Minibinder variants against a carboxypeptidase family protein from Cytophagales

Target sequence: MSKRNTHNALAFLLSFVLGTFIACKPSQGQKQPQGICGTVIFKSGNHMPGPGRPQPKGQPVAREVLIYELTQIGQTQTTDDGFYSKVNTRLIKKVQSDQDGQFCVDLAPGTYSVFVQEEKGLYANLFDSQNHIFPVTVEKNRQSTITFEITYQAVY

Starting binder sequence: DDTVEVEVEDADGRVHRVEAPADALFQMHRTPDDGVLIPFFRPTDDPDPLRAYVYFRDRLDGRTFERAFYAAAERRRR

A model of the two together, with the target as the first chain:
């Protein structure tokens, strides 16, 4: 009689504690970041590489960042080197970088093109060998991290 | 391992064909002589995208690209 009562009391306490810990540990792994984070950097002045010359890092800036479906140059109208007056693919999301130039946006898995809004138009100066504009791949349950450089006022 | 052939047009309008890694990214820069420099690089935290052949010599898994690449920005001015 006494063994059974002691055993049942310990089993209740252990089960209650285990149940409480399980209920307090939500499965947050399903909310892994998925999308693009980055820093928008504005560069101006002389950036010409050379011996003994440190490269300036540029200034982080607040800008509107635009995420499009993957875009080739031929799917756009250009106005100047790196500037686009029209992007004929679909705009997926807009996000604002902060004063430290940082932004994050949640996206489905896929490959996207990234632009920033400038006074002259949409801007991007990064391309792959297939003429995709600033291509960024988003993988399931992963954050893609980029540095977006705005360099049209820099001289190299 | 995987490479692609890319065309680079210099300031005189001549087209040059070079091999680049299939995953290479190209960044357009303006030079002091109103030319355009396109350095080869991978997206990384490297803050120093030098002229393409210098930058890729240091970055691409032992591969070296020694040829300068230019965009055709001079054509648009002329």
């Amino acid at each position: 009689m006494s063994k059974r009562n002691t055993h049942n009391a310990l089993a209740f306490l252990l089960s209650f504690v285990l149940g409480t810990f399980i209920a307090c540990k939500p499965s947050q792994g399903q909310k892994q970041p998925q999308g693009i984070c980055g820093t928008v950097i504005f560069k101006s002045g002389n950036h010409m590489p050379g011996p003994g010359r440190p490269q300036p890092k540029g200034q982080p800036v607040a800008r509107e960042v635009l995420i499009y479906e993957l875009t080739q140059i031929g799917q756009t109208q250009t106005t100047d080197d790196g500037f686009y007056s029209k992007v004929n693919t679909r705009l997926i999301k807009k996000v604002q970088s902060d004063q430290d130039g940082q932004f994050c946006v949640d996206l489905a898995p896929g490959t996207y093109s990234v632009f920033v809004q400038e006074e002259k138009g949409l801007y991007a100066n990064l391309f792959d060998s297939q003429n995709h504009i600033f291509p960024v791949t988003v993988e399931k349950n992963r954050q893609s991290t980029i540095t977006f450089e705005i360099t049209y006022q820099a001289v190299y | 391992d995987d490479t692609v052939e890319v065309e680079v047009e210099d300031a005189d309008g001549r087209v040059h064909r070079v091999e680049a890694p299939a995953d290479a990214l190209f960044q357009m820069h303006r030079t002091p002589d109103d030319g355009v420099l396109i350095p080869f690089f991978r997206p990384t935290d490297d803050p120093d995208p030098l002229r393409a052949y210098v930058y890729f010599r240091d970055r691409l898994d032992g591969r070296t690209f020694e040829r300068a690449f230019y965009a055709a920005a001079e054509r648009r001015r002329r």

Every structure and every effect on binding described here comes from computation, not from experiment.

1. The starting design is the first parent, the design a variant is built from and compared with. Its Gly62, in the helix, has no steady target contact. What does G62M do?

Prediction: The variant scores far above the parent and replaces it. Met62 rests against target Asp81, and the binder shifts, bringing its Leu37, Glu66 and Phe69 against the target. The longer side chain probably fills a space that glycine leaves empty.

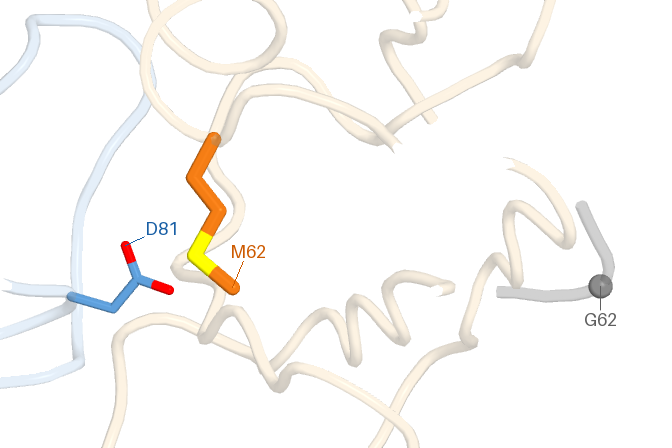
G62M beside target Asp81, with the old side chain gray, the new one orange and target residues blue. Only one of the repeated predictions is pictured each time, with dashes for its possible hydrogen bonds; some don't hold up in repeat predictions, and the text doesn't count them.

2. Binder Phe26, in the third strand, pairs its backbone with target Phe127 and lies against Phe127 and Asp128. Binder Glu66, in the helix, touches target Ile73. How does F26A+E66R fare?

Prediction: It scores far below the parent, with no reliable bound arrangement. This pair alone cannot show which change is responsible.

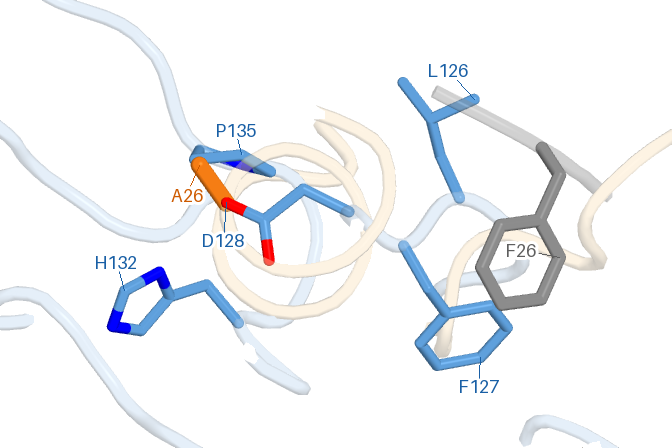
F26A overlaid on the parent's pose, near target Phe127, Asp128 and His132.

3. What if F26A is made alone, removing the ring beside target Phe127 and Asp128?

Prediction: This too scores far below the parent and cannot be placed confidently. Alanine can make the same backbone hydrogen bonds, so in this parent the ring may help position the strand.

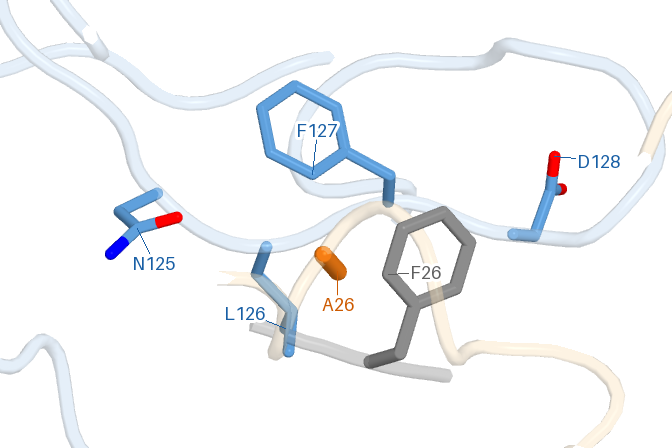
F26A overlaid on the parent's pose, along target Asn125 to Asp128.

4. Binder Thr31 ends the third strand, against target Tyr156. What follows from T31K?

Prediction: The score falls far below the parent's. Lys31 loses that contact and only grazes target Val155. A short, branched side chain may fit the aromatic ring better than a long, charged one.

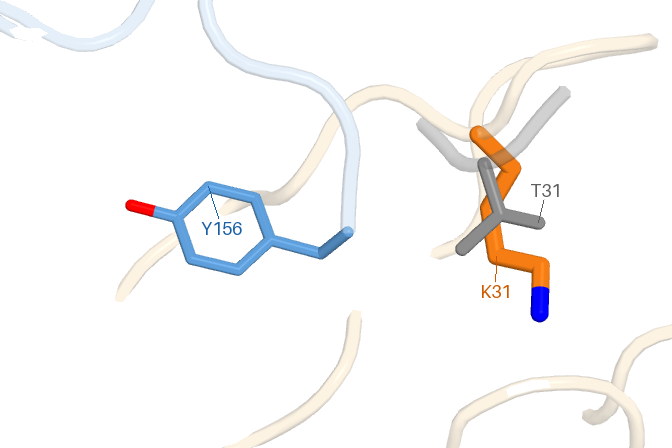
T31K beside target Tyr156.

5. In the binder's helix, Phe69 leans on target Ser129, which binder Ala73 just brushes. How does F69Y+A73E compare?

Prediction: It scores far below the parent. Neither new residue keeps a steady contact, and the binder shifts, parting its Tyr70 from target Gln130 and Asn131. Added polarity may unseat the helix, though the two effects are not separated.

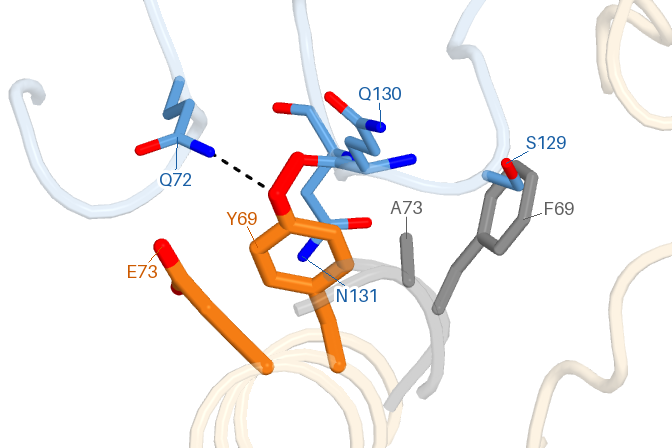
F69Y+A73E with target Ser129, Gln130 and Asn131.

6. Binder Gln27, in the third strand, touches target Asn125 and hydrogen-bonds to target Glu149. What does Q27I do?

Prediction: The variant scores far below the parent, and its placement is uncertain. Isoleucine's side chain cannot donate a hydrogen bond, probably leaving the target's carboxylate without a partner.

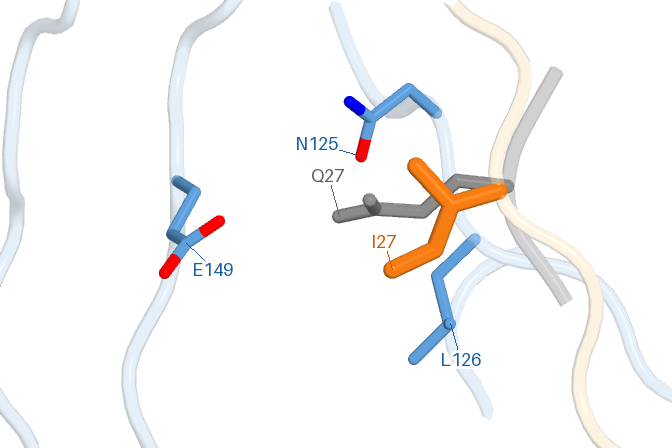
Q27I with target Asn125, Leu126 and Glu149.

7. F69M swaps the binder's ring at target Ser129 for a flexible, nonpolar chain. Where does it score?

Prediction: Far below the parent. Met69 hardly reaches Ser129, and binder Met28 and Arg77 lose target Phe127 and Gln130, respectively. Shape seems to matter here, beyond hydrophobicity.

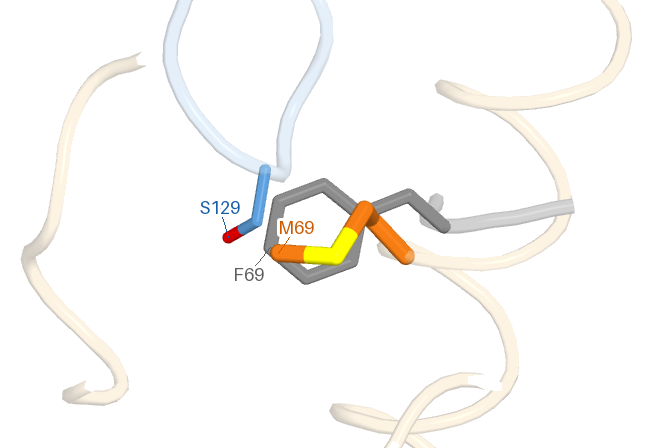
F69M beside target Ser129.

8. F26G+E66Y removes the binder's ring at target Phe127 and Asp128 and replaces its glutamate at target Ile73. What happens?

Prediction: The pair scores far below the parent. In a shifted pose, Gly26 keeps only its backbone bond, while Tyr66 meets target Ile73, Phe127 and Asn131. Glycine may loosen the strand, or tyrosine may displace the helix.

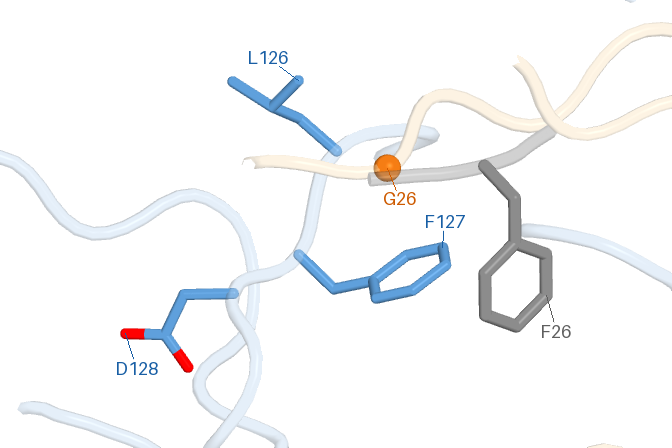
F26G with target Leu126, Phe127 and Asp128.

9. Binder Phe41, in the fourth strand, touches target Leu126, while binder Phe26 covers the next two target residues. How does F26S+F41A fare?

Prediction: It lands far below the parent, without a dependable pose. Losing both rings plausibly removes support for the strands, but the share due to F41A is unknown.

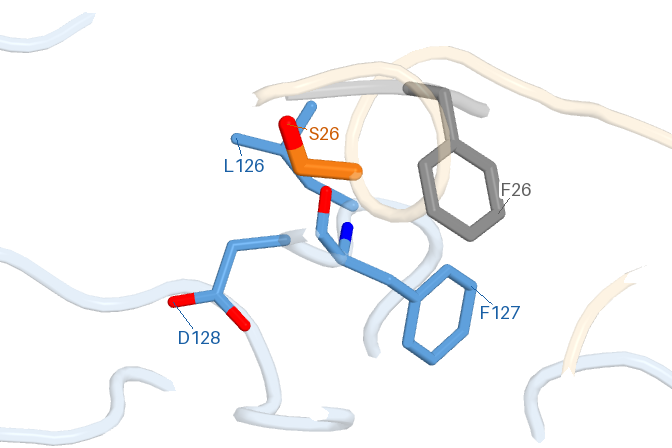
F26S overlaid on the parent's pose, near target Leu126, Phe127 and Asp128.

10. Binder Ala24, in the loop before the third strand, lightly touches target Phe127, Asp128 and Ser129. What does A24G do?

Prediction: It scores about level with the parent, which stays. Gly24 makes the same faint contacts, and binder Arg77 gains a hydrogen bond to target Ser129. The methyl group appears to add little in this parent.

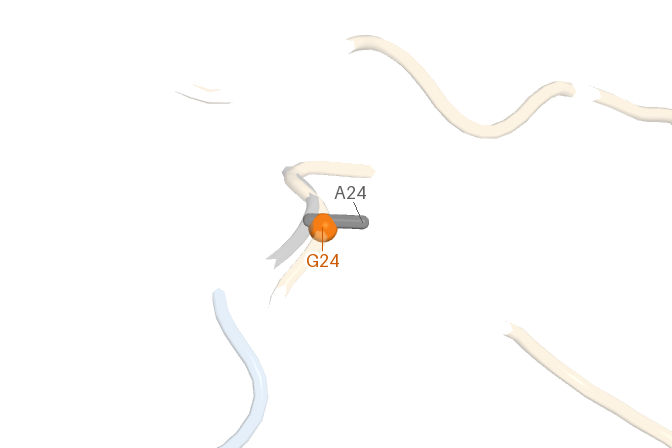
A24G, with no target residue near enough to draw.

11. Binder Leu37, in the fourth strand, sits against target Tyr156. How does L37I compare?

Prediction: The score is essentially unchanged, and the parent is kept. Ile37 still meets Tyr156, suggesting that either isomer serves. Hydrogen bonds gained by binder His29 and Arg30 bring no net benefit.

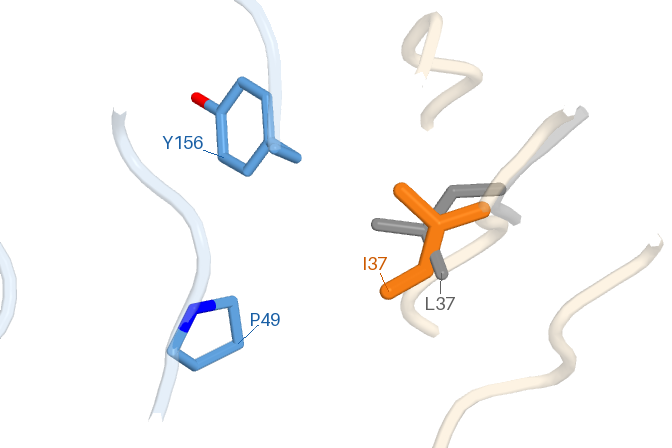
L37I with target Pro49 and Tyr156.

12. Binder Leu37 touches target Tyr156, and binder Tyr70, in the helix, touches target Gln130 and Asn131. What follows from L37A+Y70P?

Prediction: This variant scores far below the parent. Neither position holds its contacts, and binder Met62, Glu66 and Phe69 also lose theirs as the pose moves. Proline probably distorts the helix, although the smaller Ala37 may contribute.

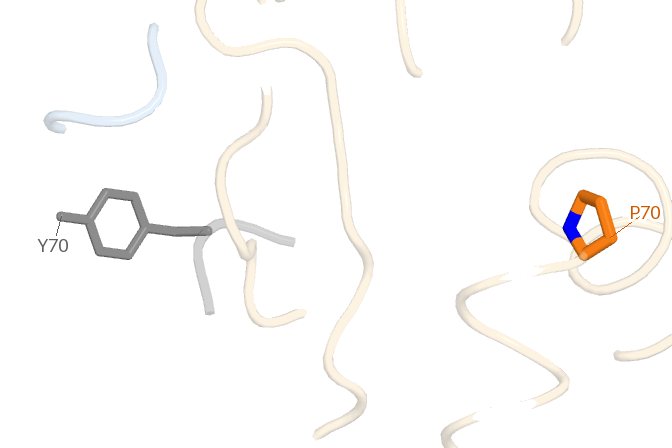
Y70P, with no target residue close enough to show.

13. Binder Met28, in the third strand, touches target Phe127 and makes a backbone hydrogen bond to target Asn125. Binder Phe69 rests on target Ser129. Where does M28S+F69N score?

Prediction: Far below the parent. The binder shifts; Ser28 keeps the backbone bond but loses the packing, and Asn69 hydrogen-bonds to target Asn131. That polar link apparently cannot replace two large nonpolar side chains.

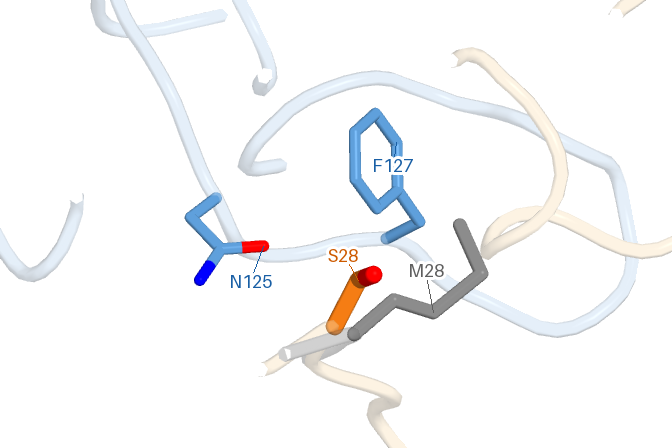
M28S with target Asn125 and Phe127.

14. What does F69S do, putting a small polar side chain where the binder's ring meets target Ser129?

Prediction: It scores below the parent. Ser69 finds no steady partner, and binder Glu66 and Tyr70 lose their contacts as the pose shifts. Phenylalanine likely helps seat the whole helix.

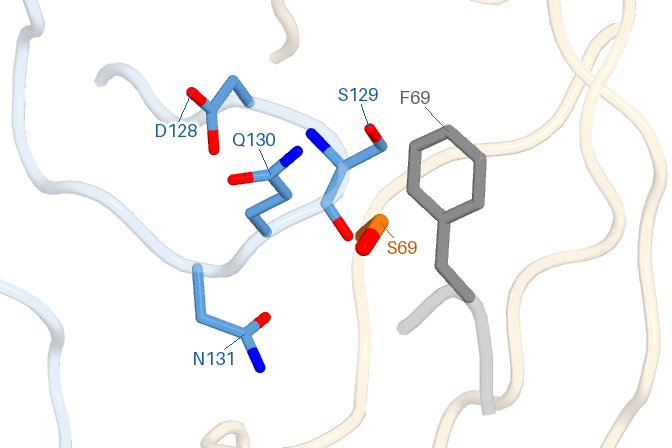
F69S with target Asp128 to Asn131.

15. Binder Glu66 lies against target Ile73. How does E66A fare?

Prediction: It scores above the parent and is carried forward. Ala66 only skims target Ile73 and Asn131, while binder Met62 now reaches Ile73. Binder His29 and Arg30 gain hydrogen bonds to target Thr151 and Tyr156, though some strand packing is lost. Removing a charge beside a nonpolar residue may explain the gain.

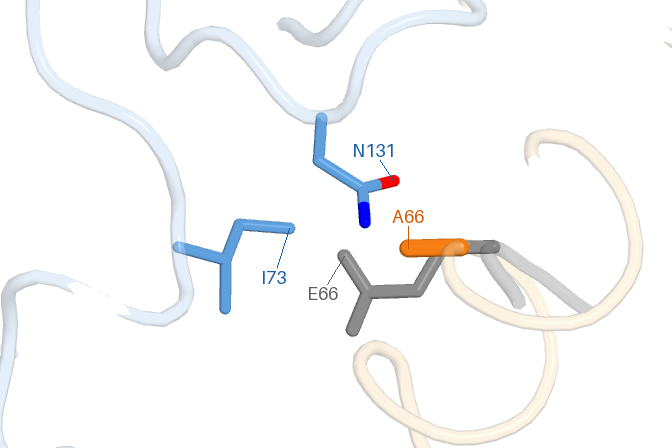
E66A with target Ile73 and Asn131.

16. In the new parent, Phe26 still pairs with and lies against target Phe127. What does F26A do here?

Prediction: The variant scores far below the parent and yields no trustworthy pose. With Ala66 in place, the strand still seems to rely on the ring.

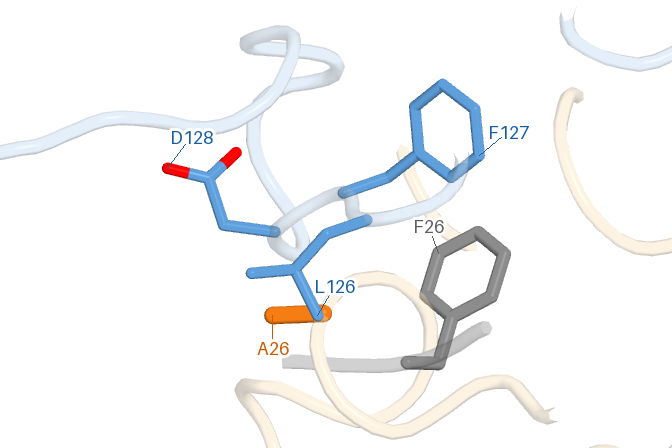
F26A overlaid on the parent's pose, beside target Leu126, Phe127 and Asp128.

17. Binder Ala24 brushes target Phe127 to Ser129, and binder Phe26 pairs with target Phe127. How does A24G+F26A compare?

Prediction: It scores above the parent and takes its place. Gly24 remains in faint contact, Ala26 keeps both the backbone bond and the packing, and binder Met28 and Phe65 close in on target Phe127. Only A24G distinguishes this from variant 16, so glycine is what makes Ala26 acceptable. A more flexible loop may let the strand settle with the smaller side chain.

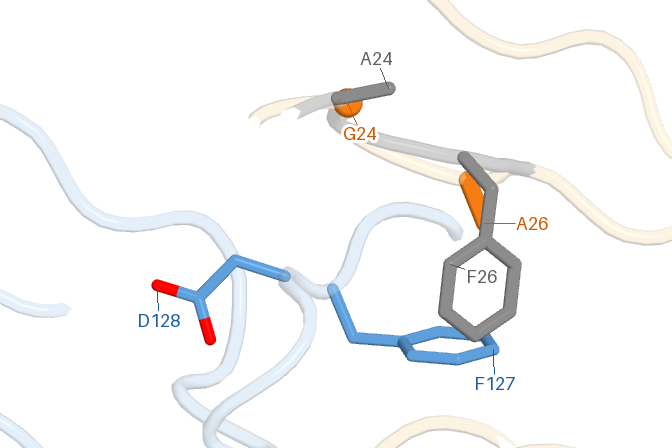
A24G+F26A with target Phe127 and Asp128.

18. Binder Met28 touches target Phe127 and bonds through its backbone to target Asn125. What does M28F do?

Prediction: It scores about the same as the parent, which is retained. Phe28 keeps the backbone bond but trades target Phe127 for Asp81, with which binder Arg30 gains a salt bridge. The gains and the loss may cancel.

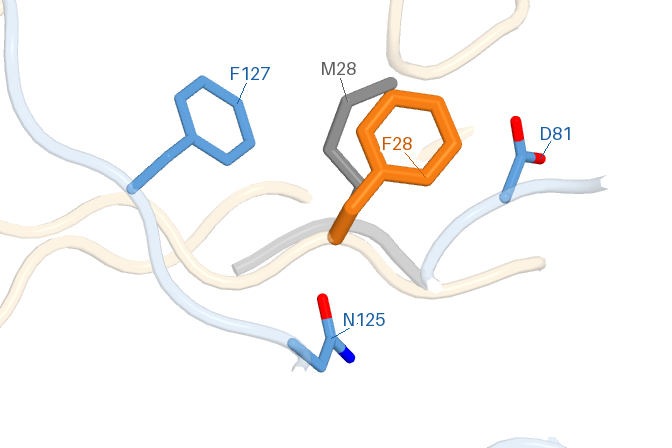
M28F with target Asp81, Asn125 and Phe127.

The best design is variant 17, which carries A24G+F26A+G62M+E66A, scores far above the start and has a confidently predicted interface.

Its sequence: DDTVEVEVEDADGRVHRVEAPADGLAQMHRTPDDGVLIPFFRPTDDPDPLRAYVYFRDRLDMRTFARAFYAAAERRRR

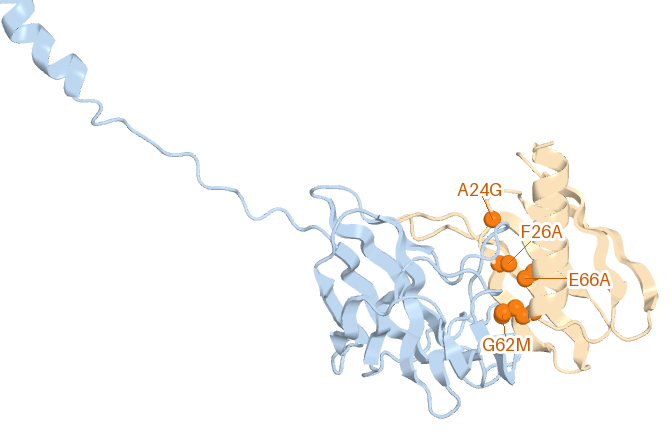
The final complex, with the target pale blue, the binder pale orange and side chains that differ from the start as orange spheres.

The predictions favor a binder strand held by backbone hydrogen bonds from positions 26, 28 and 30 to target Phe127, Asn125 and Tyr156. Along that strand they favor a hydrogen-bond donor, Gln27, for target Glu149, a large nonpolar side chain at 28, and threonine over lysine at 31. Binder Leu25 and Pro32 supply nonpolar contacts at either end. Position 26 takes phenylalanine when 24 is alanine, but Gly24 with Ala26 scores higher.

On the helix, the predictions favor methionine at 62 against target Asp81, alanine over glutamate at 66, and phenylalanine at 69 against target Ser129, with binder Tyr70 meeting target Gln130 and Asn131. Strand and helix together enclose target Phe127 in nonpolar side chains. The predictions argue against shrinking Phe26 without Gly24, making position 27 nonpolar or replacing Phe69 and, less certainly, against proline in the helix.